Design review of an antibody Fv against a ribonuclease P protein

The target was the ribonuclease P protein component from the Solemya velesiana gill symbiont: MTAVKARFPRSSRLLKPAEFSRVFERPGKSVDNCFTVFYRSNDLEGPRLGLAISKKNVRRAVDRNLIKRLIRESFRIRQPQLGGLDIIVMARRNLPIGDRSALRDSLDKHWSNLVKRNKKR

The starting binder was an antibody Fv: VH: QVQLVQSGAEVKKPGASVKVSCRASGYTEDVYRASWVRQAPGQGLEWMGWILFEFGFKDYSQKLQGRVTMTTDTSTNTVYMELRTLQSDDTAVYYCAREVLDTPTTDDEEGMEVWGQGTTVTVSS VL: DVVMTQSPLSLPVTLGQPASISCRSSQSLDDDDGDTDLNWFQQGPGQSPRRLIYKVSNRTSGVPDRFSGSGSGTDFTLKISRVEAEDVGVYYCMQTYKSNHTFGGGTKVEIK

The predicted pose of the binder on its target:
Amino acid sequence: MTAVKARFPRSSRLLKPAEFSRVFERPGKSVDNCFTVFYRSNDLEGPRLGLAISKKNVRRAVDRNLIKRLIRESFRIRQPQLGGLDIIVMARRNLPIGDRSALRDSLDKHWSNLVKRNKKR
Amino acid sequence: QVQLVQSGAEVKKPGASVKVSCRASGYTEDVYRASWVRQAPGQGLEWMGWILFEFGFKDYSQKLQGRVTMTTDTSTNTVYMELRTLQSDDTAVYYCAREVLDTPTTDDEEGMEVWGQGTTVTVSS
Amino acid sequence: DVVMTQSPLSLPVTLGQPASISCRSSQSLDDDDGDTDLNWFQQGPGQSPRRLIYKVSNRTSGVPDRFSGSGSGTDFTLKISRVEAEDVGVYYCMQTYKSNHTFGGGTKVEIK
């Protein structure tokens, strides 16, 4: 239909501190060497994404901005499959910042894990 | 492994505030919630709230909402709990405790609950 | 708030004998994911609390096998199969089903 709507709209974002706190109260999780992904079911028709990229784990601001962009791009592609989840992505210490392919593969594995969990009866 | 070291005992007058610190020593690279629990003399445990190190996401007990503030200091691996407008029934031992959130998905329910030694706050006129 | 009621308040036991502590919540603690958000803590004399059991029946690492938890819905039990001298202290249940967590009133276990 309309490819012009493939943006990352505000309705797909976790914006308020309380929305993040809700996930961290009782999170599901998916963890690998690159990212930790926390999630919790919501009562909405689609997923919402929050980012929490630690200065402790990713020291340079330019790297944090790159990682955030990669996460958002990866999320947007998989968004129709994720269902009603509130999702927070955190970067691990020592992720291979120079290997974008590894980062994208890691993110896609995480989304697949969440899709599998979201279809649980 | 990780130890939580709290600030020392405090004596306060009614109406004052107290700020208790809780520093994680040892390896602290994990994502964790720091919870605060208090215990009045001869009484049970009362949950006060939690704060996520290091991002500061938090939730407070409804009873203490408006009087409590929790903060973090990433540079010192420290969380703080401030309780304002103290009254005599705020006299208690204040504990911090942590729950690790980013352990591996298998068998990660061990989330070892490490507790600080407690900080005695006495509120008297 | 979810009210947590423990019984008994005081539990004198003979060394080596079993002990059983009851906890009841004012509403079900079963969540939609099949977990039940009930935890048990132990506080020895002059010590900080420590978590013994999470999600009803899972022992925290380092907790002896003589501790076991059971229950569902609103009714929960902590059992010590054979009380040892180090088990003296106060035991608390706590729910994490609601964001406003609440503890039970405690059960003091002491050796006769």

All structures and outcomes here were predicted by computation rather than measured, and real binding may differ. Residues are numbered sequentially along each chain, not by an antibody scheme.

The site combined hydrophobic surface with basic loops. Heavy-chain Trp50, Leu52 and Phe57 gathered around Phe24 on a target helix, while heavy-chain Val31, Phe55 and Leu101 covered a strand surface bearing target Phe38 and Met90. Acidic binder residues met target Arg26, Lys56, Arg92 and Arg93. The light chain worked mainly at target Glu25 and Arg26.

Step 1 put leucine in place of heavy-chain Phe57 and asparagine in place of light-chain Asp31. The variant was predicted to bind far more weakly than the starting design, which remained the current lead. Phe57 had rested against target Pro17, Phe20 and Phe24, and Asp31 had formed a salt bridge with target Arg26. The variant could not be placed reliably on the target, so its contacts were unknown, and the loss of a ring could not be separated here from the loss of a charge.

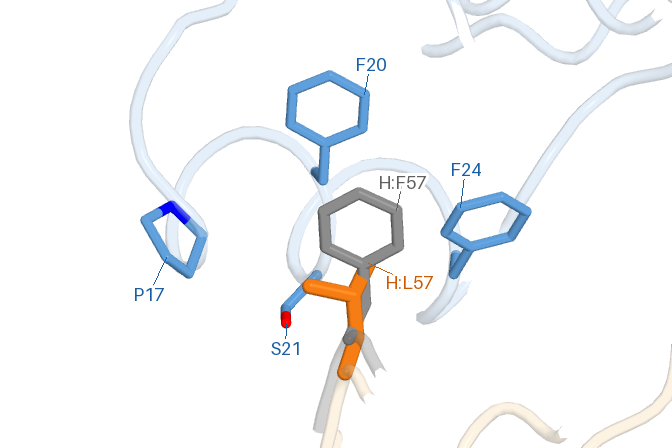
Leucine (orange) in place of heavy-chain Phe57 (gray), with target Pro17, Phe20, Ser21 and Phe24 in blue. These views use one predicted model apiece and draw its polar contacts as dashes; some don't hold up in repeat predictions, and the text doesn't count them.

Step 2 tried isoleucine in place of heavy-chain Phe57. Relative to the current lead, it seemed in the model to disfavor complex formation, and it was dropped. No dependable bound structure emerged. Isoleucine is hydrophobic but smaller and branched, and it probably could not reproduce the broad, flat face that phenylalanine had offered the target's proline and aromatic rings.

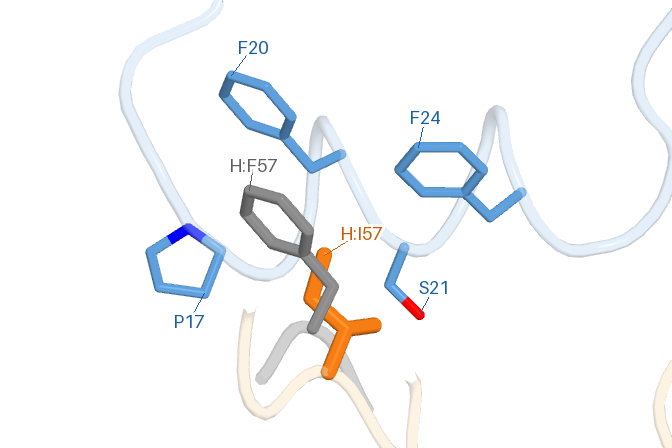
Isoleucine in place of heavy-chain Phe57, beside target Pro17, Phe20, Ser21 and Phe24.

Step 3 combined aspartate in place of heavy-chain Thr28 with leucine in place of heavy-chain Arg33. The computed verdict on binding was a large loss, and neither was kept. Thr28 had only grazed target Lys56, whereas Arg33 had hydrogen-bonded to the backbone of target Phe24 and Glu25. The new arrangement was uncertain. A leucine side chain cannot donate those bonds, which made it the likelier cause, although the aspartate was never tested alone.

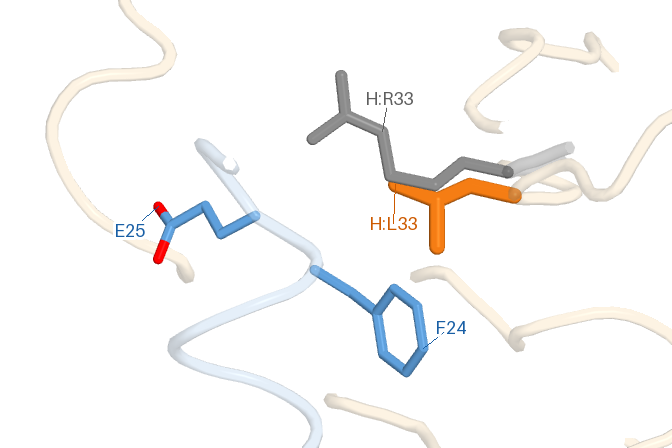
Leucine in place of heavy-chain Arg33, with target Phe24 and Glu25.

Step 4 gave the binder phenylalanine in place of heavy-chain Leu101. With it, the binder was expected to bind worse, so leucine stayed. Leu101 had lain against target Phe38 while its backbone hydrogen-bonded to target Lys29. There was no trustworthy complex to inspect, but a bulkier ring may have been hard to accommodate without displacing that backbone.

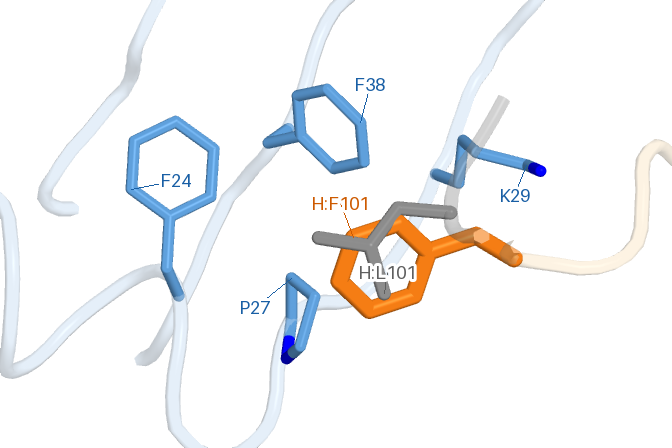
Phenylalanine in place of heavy-chain Leu101, among target Phe24, Pro27, Lys29 and Phe38.

Step 5 introduced glutamine in place of heavy-chain Glu54 and valine in place of heavy-chain Leu101. Set against the current lead, its predicted binding was far inferior, and the pair was discarded. Glu54 had hydrogen-bonded to target Ser54 and leaned on target Lys56. Glutamine gave up a negative charge near that lysine, and valine may have been too short to reach target Phe38. With the variant's contacts unresolved, either or both could have been responsible.

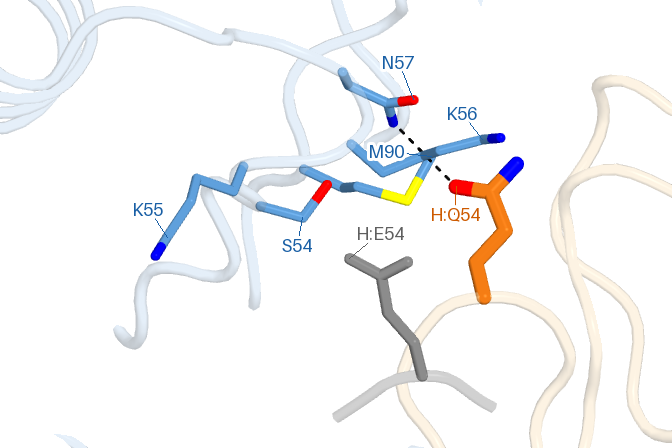
Glutamine in place of heavy-chain Glu54, near target Ser54, Lys55, Lys56, Asn57 and Met90.

Step 6 put glycine in place of light-chain Asp31. The variant was predicted to gain affinity and became the current lead. Asp31 had lain against target Arg26 and formed a salt bridge with it, while glycine made only glancing contact. However, light-chain Asp33 now paired with that arginine, and heavy-chain Tyr27 gained a hydrogen bond to target Arg93. This light-chain loop was crowded with aspartates, so removing one may have eased repulsion within it while leaving others to meet the target.

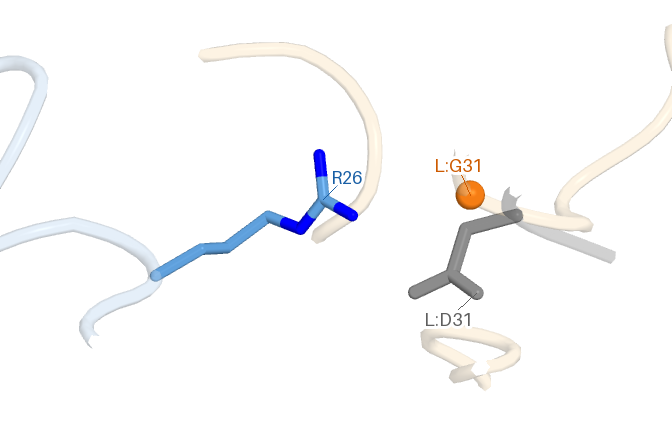
Glycine in place of light-chain Asp31, beside target Arg26.

Step 7 tried tyrosine in place of heavy-chain Leu101. Compared with the current lead, now carrying the glycine, the variant was modelled as binding far more weakly and was set aside. No credible placement showed what became of the contacts with target Lys29 and Phe38. Together with the phenylalanine result, this suggested limited room for an aromatic ring.

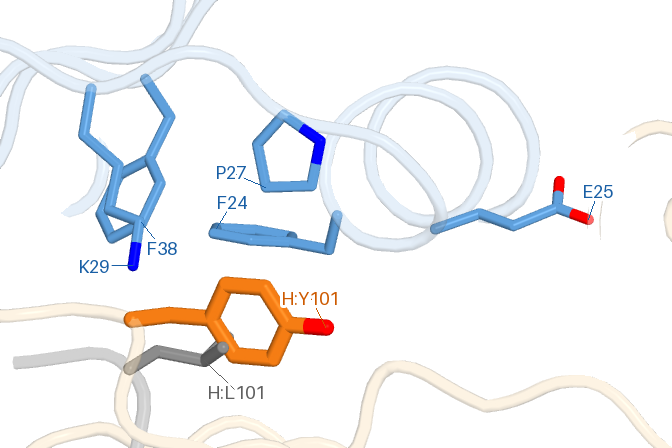
Tyrosine in place of heavy-chain Leu101, among target Phe24, Glu25, Pro27, Lys29 and Phe38.

Step 8 paired glutamine in place of heavy-chain Glu29 with arginine in place of heavy-chain Glu54. In the prediction they appeared to disfavor complex formation strongly, and the current lead stood. There, Glu29 had formed a salt bridge with target Arg93, and Glu54 had one with target Lys56 alongside its hydrogen bond to target Ser54. The variant's geometry was unreliable, but neutralizing one acid and reversing the other's charge plausibly spoiled the match to these basic loops.

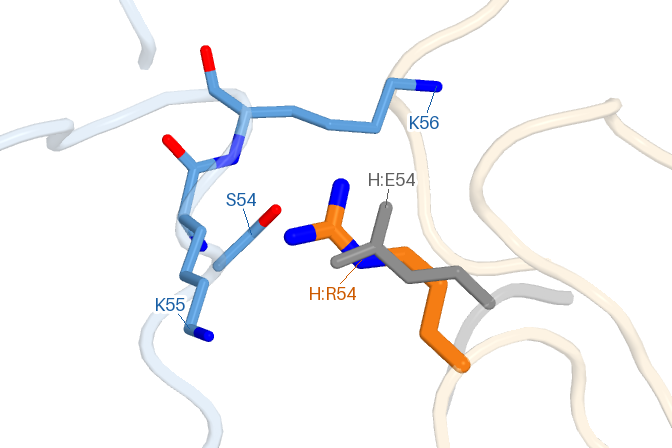
Arginine in place of heavy-chain Glu54, with the variant laid onto the earlier design's pose beside target Ser54, Lys55 and Lys56.

Step 9 brought serine in place of heavy-chain Thr105 and leucine in place of light-chain Gly31. The computed call on binding was essentially no change, and neither was adopted. Thr105 had made no consistent contact, and serine just brushed target Lys29. Leucine settled against target Arg26, while the salt bridge from light-chain Asp33 disappeared. The new packing may have offset that loss, or shedding Asp31 may have mattered more than acquiring glycine.

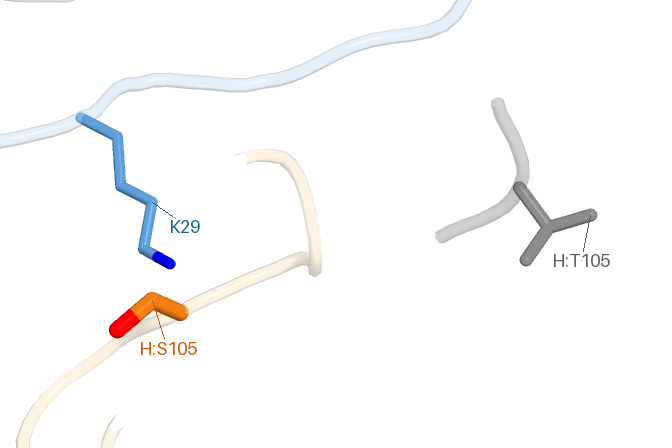
Serine in place of heavy-chain Thr105 near target Lys29, with the old binder laid onto the new pose.

Step 10 used threonine in place of heavy-chain Leu52 and glycine in place of heavy-chain Phe55. Given both, the binder was expected to bind far worse, and they were dropped. Leu52 had touched target Phe24, and Phe55 had covered target Ala52, Ser54 and Met90. No convincing complex was obtained. Stripping hydrophobic bulk from two neighboring contacts was a likely cause, though the share of each remained unknown.

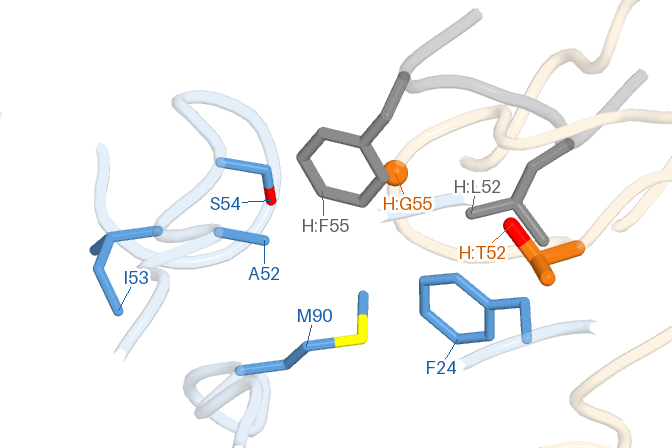
Glycine in place of heavy-chain Phe55 and threonine in place of heavy-chain Leu52, with target Phe24, Ala52, Ile53, Ser54 and Met90.

Step 11 tested methionine in place of heavy-chain Arg33. Its modelled binding proved far inferior to that of the current lead, so arginine stayed. The bound position was again uncertain. Methionine is long and flexible, but its side chain cannot donate hydrogen bonds to the backbone of target Phe24 and Glu25. This single substitution pointed to arginine's charged tip as the important feature, consistent with step 3.

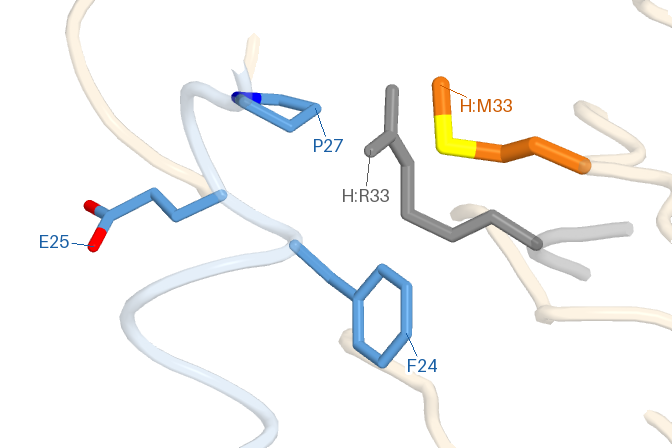
Methionine in place of heavy-chain Arg33, with target Phe24, Glu25 and Pro27.

Step 12 combined glutamate in place of heavy-chain Leu52 with glycine in place of heavy-chain Pro104. The variant was predicted to lose affinity and was not kept. Glutamate still lay against target Phe24, and glycine made a backbone hydrogen bond to target Arg92, which proline had scarcely reached. Heavy-chain Val31, Glu54 and Leu101 also gained packing against target Phe38, Ser54 and Phe24, respectively. The contacts therefore did not explain the loss. Burying a charge against a ring, or loosening the loop, may have cost more than they returned.

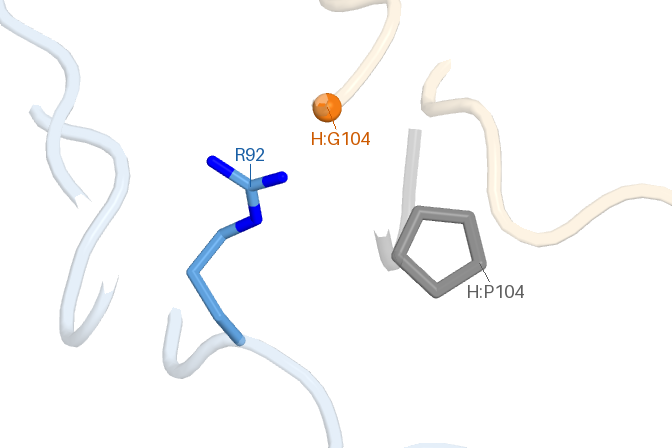
Glycine in place of heavy-chain Pro104 near target Arg92, with the old binder laid onto the new pose.

Step 13 put leucine in place of heavy-chain Phe57, this time alone. The variant was predicted to bind far more weakly than the current lead and was rejected. It had no well-defined position on the target. This substitution could thus have sufficed for the loss in step 1, and both aliphatic replacements suggested that target Pro17, Phe20 and Phe24 were better served by a ring.

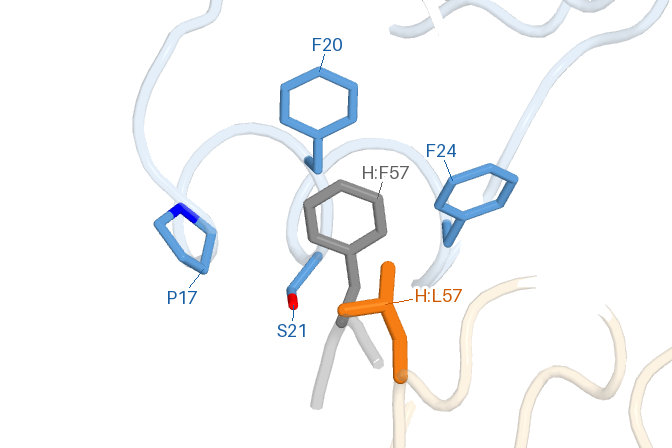
Leucine in place of heavy-chain Phe57, beside target Pro17, Phe20, Ser21 and Phe24.

Step 14 introduced isoleucine in place of heavy-chain Val100 and leucine in place of light-chain Tyr97. In the model the pair seemed to favor complex formation, and both entered the current lead. Tyrosine had only skimmed target Glu25 and Arg26, whereas leucine nestled against that arginine. Neither valine nor isoleucine held a steady target contact, but nearby heavy-chain Thr103 gained hydrogen bonding to target Lys29, and heavy-chain Val31 reached target Phe38. Leucine may have fitted the arginine better, and isoleucine may have adjusted its own loop, but neither could be credited alone.

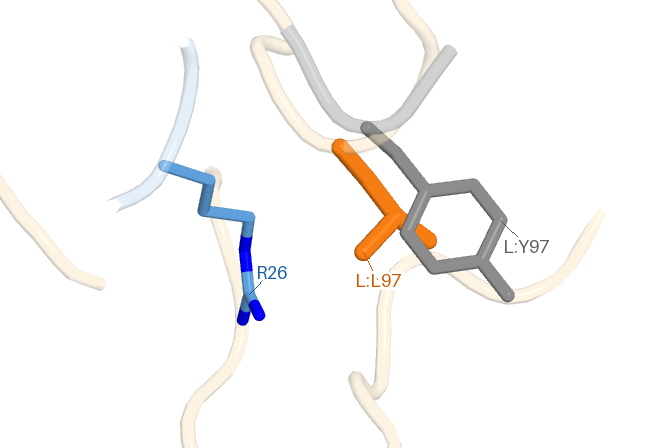
Leucine in place of light-chain Tyr97, beside target Arg26.

Step 15 tried arginine in place of heavy-chain Thr105. The variant was expected to keep about the affinity of the current lead, which was retained. Thr105 had by then come to rest against target Lys29. Arginine made no lasting contact, while light-chain Ser99 gained packing against target Glu25. As in step 9, the position appeared tolerant, perhaps because its side chain could turn toward solvent.

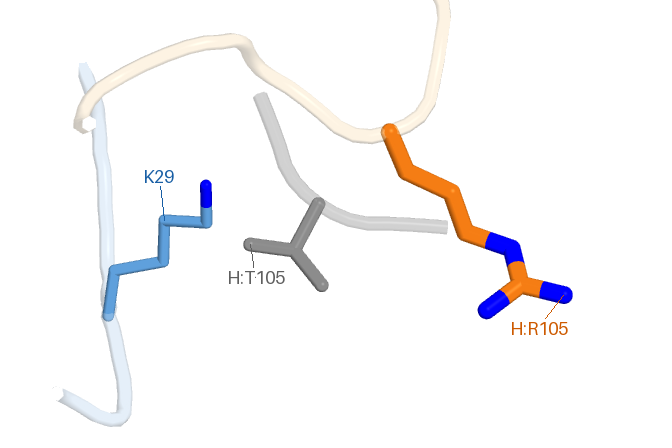
Arginine in place of heavy-chain Thr105, near target Lys29.

The best design overall came from step 14: VH: QVQLVQSGAEVKKPGASVKVSCRASGYTEDVYRASWVRQAPGQGLEWMGWILFEFGFKDYSQKLQGRVTMTTDTSTNTVYMELRTLQSDDTAVYYCAREILDTPTTDDEEGMEVWGQGTTVTVSS VL: DVVMTQSPLSLPVTLGQPASISCRSSQSLDGDDGDTDLNWFQQGPGQSPRRLIYKVSNRTSGVPDRFSGSGSGTDFTLKISRVEAEDVGVYYCMQTLKSNHTFGGGTKVEIK

It carried glycine in place of light-chain Asp31, leucine in place of light-chain Tyr97 and isoleucine in place of heavy-chain Val100. Its predicted binding was far better than that of the starting design, with moderate confidence in the modelled interface.

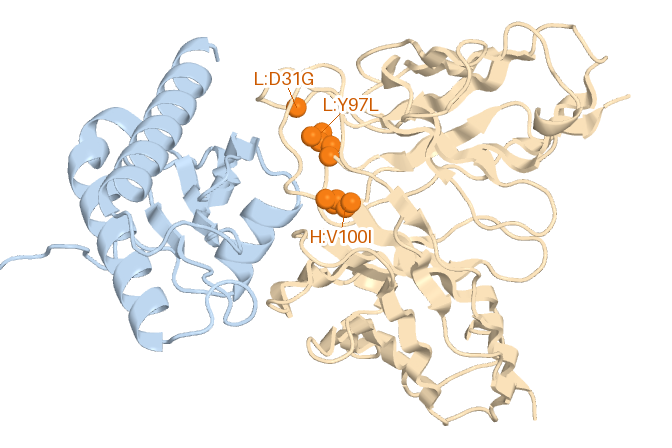
The whole final complex, with the target pale blue, the binder pale orange and the side chains that differ from the start as orange spheres.

The predictions favored preserving the heavy-chain core. Single substitutions supported an aromatic ring at heavy-chain position 57 against the target helix, arginine at 33 to bond with the helix backbone, and leucine rather than an aromatic residue at 101 beside target Phe38. Paired substitutions suggested, less firmly, hydrophobic bulk at heavy-chain positions 52 and 55, and acids at 29 and 54 facing target Arg93 and Lys56.

Around target Arg26, the predictions favored glycine, or possibly leucine, at light-chain position 31, with light-chain Asp33 and Asp37 supplying the salt bridges in the best design. They also favored light-chain Leu97 together with heavy-chain Ile100, while heavy-chain position 105 accepted several polar side chains. They argued against shrinking or charging the hydrophobic core, removing its hydrogen-bond donors, and taking negative charge away from the heavy-chain contacts with the target's basic loops.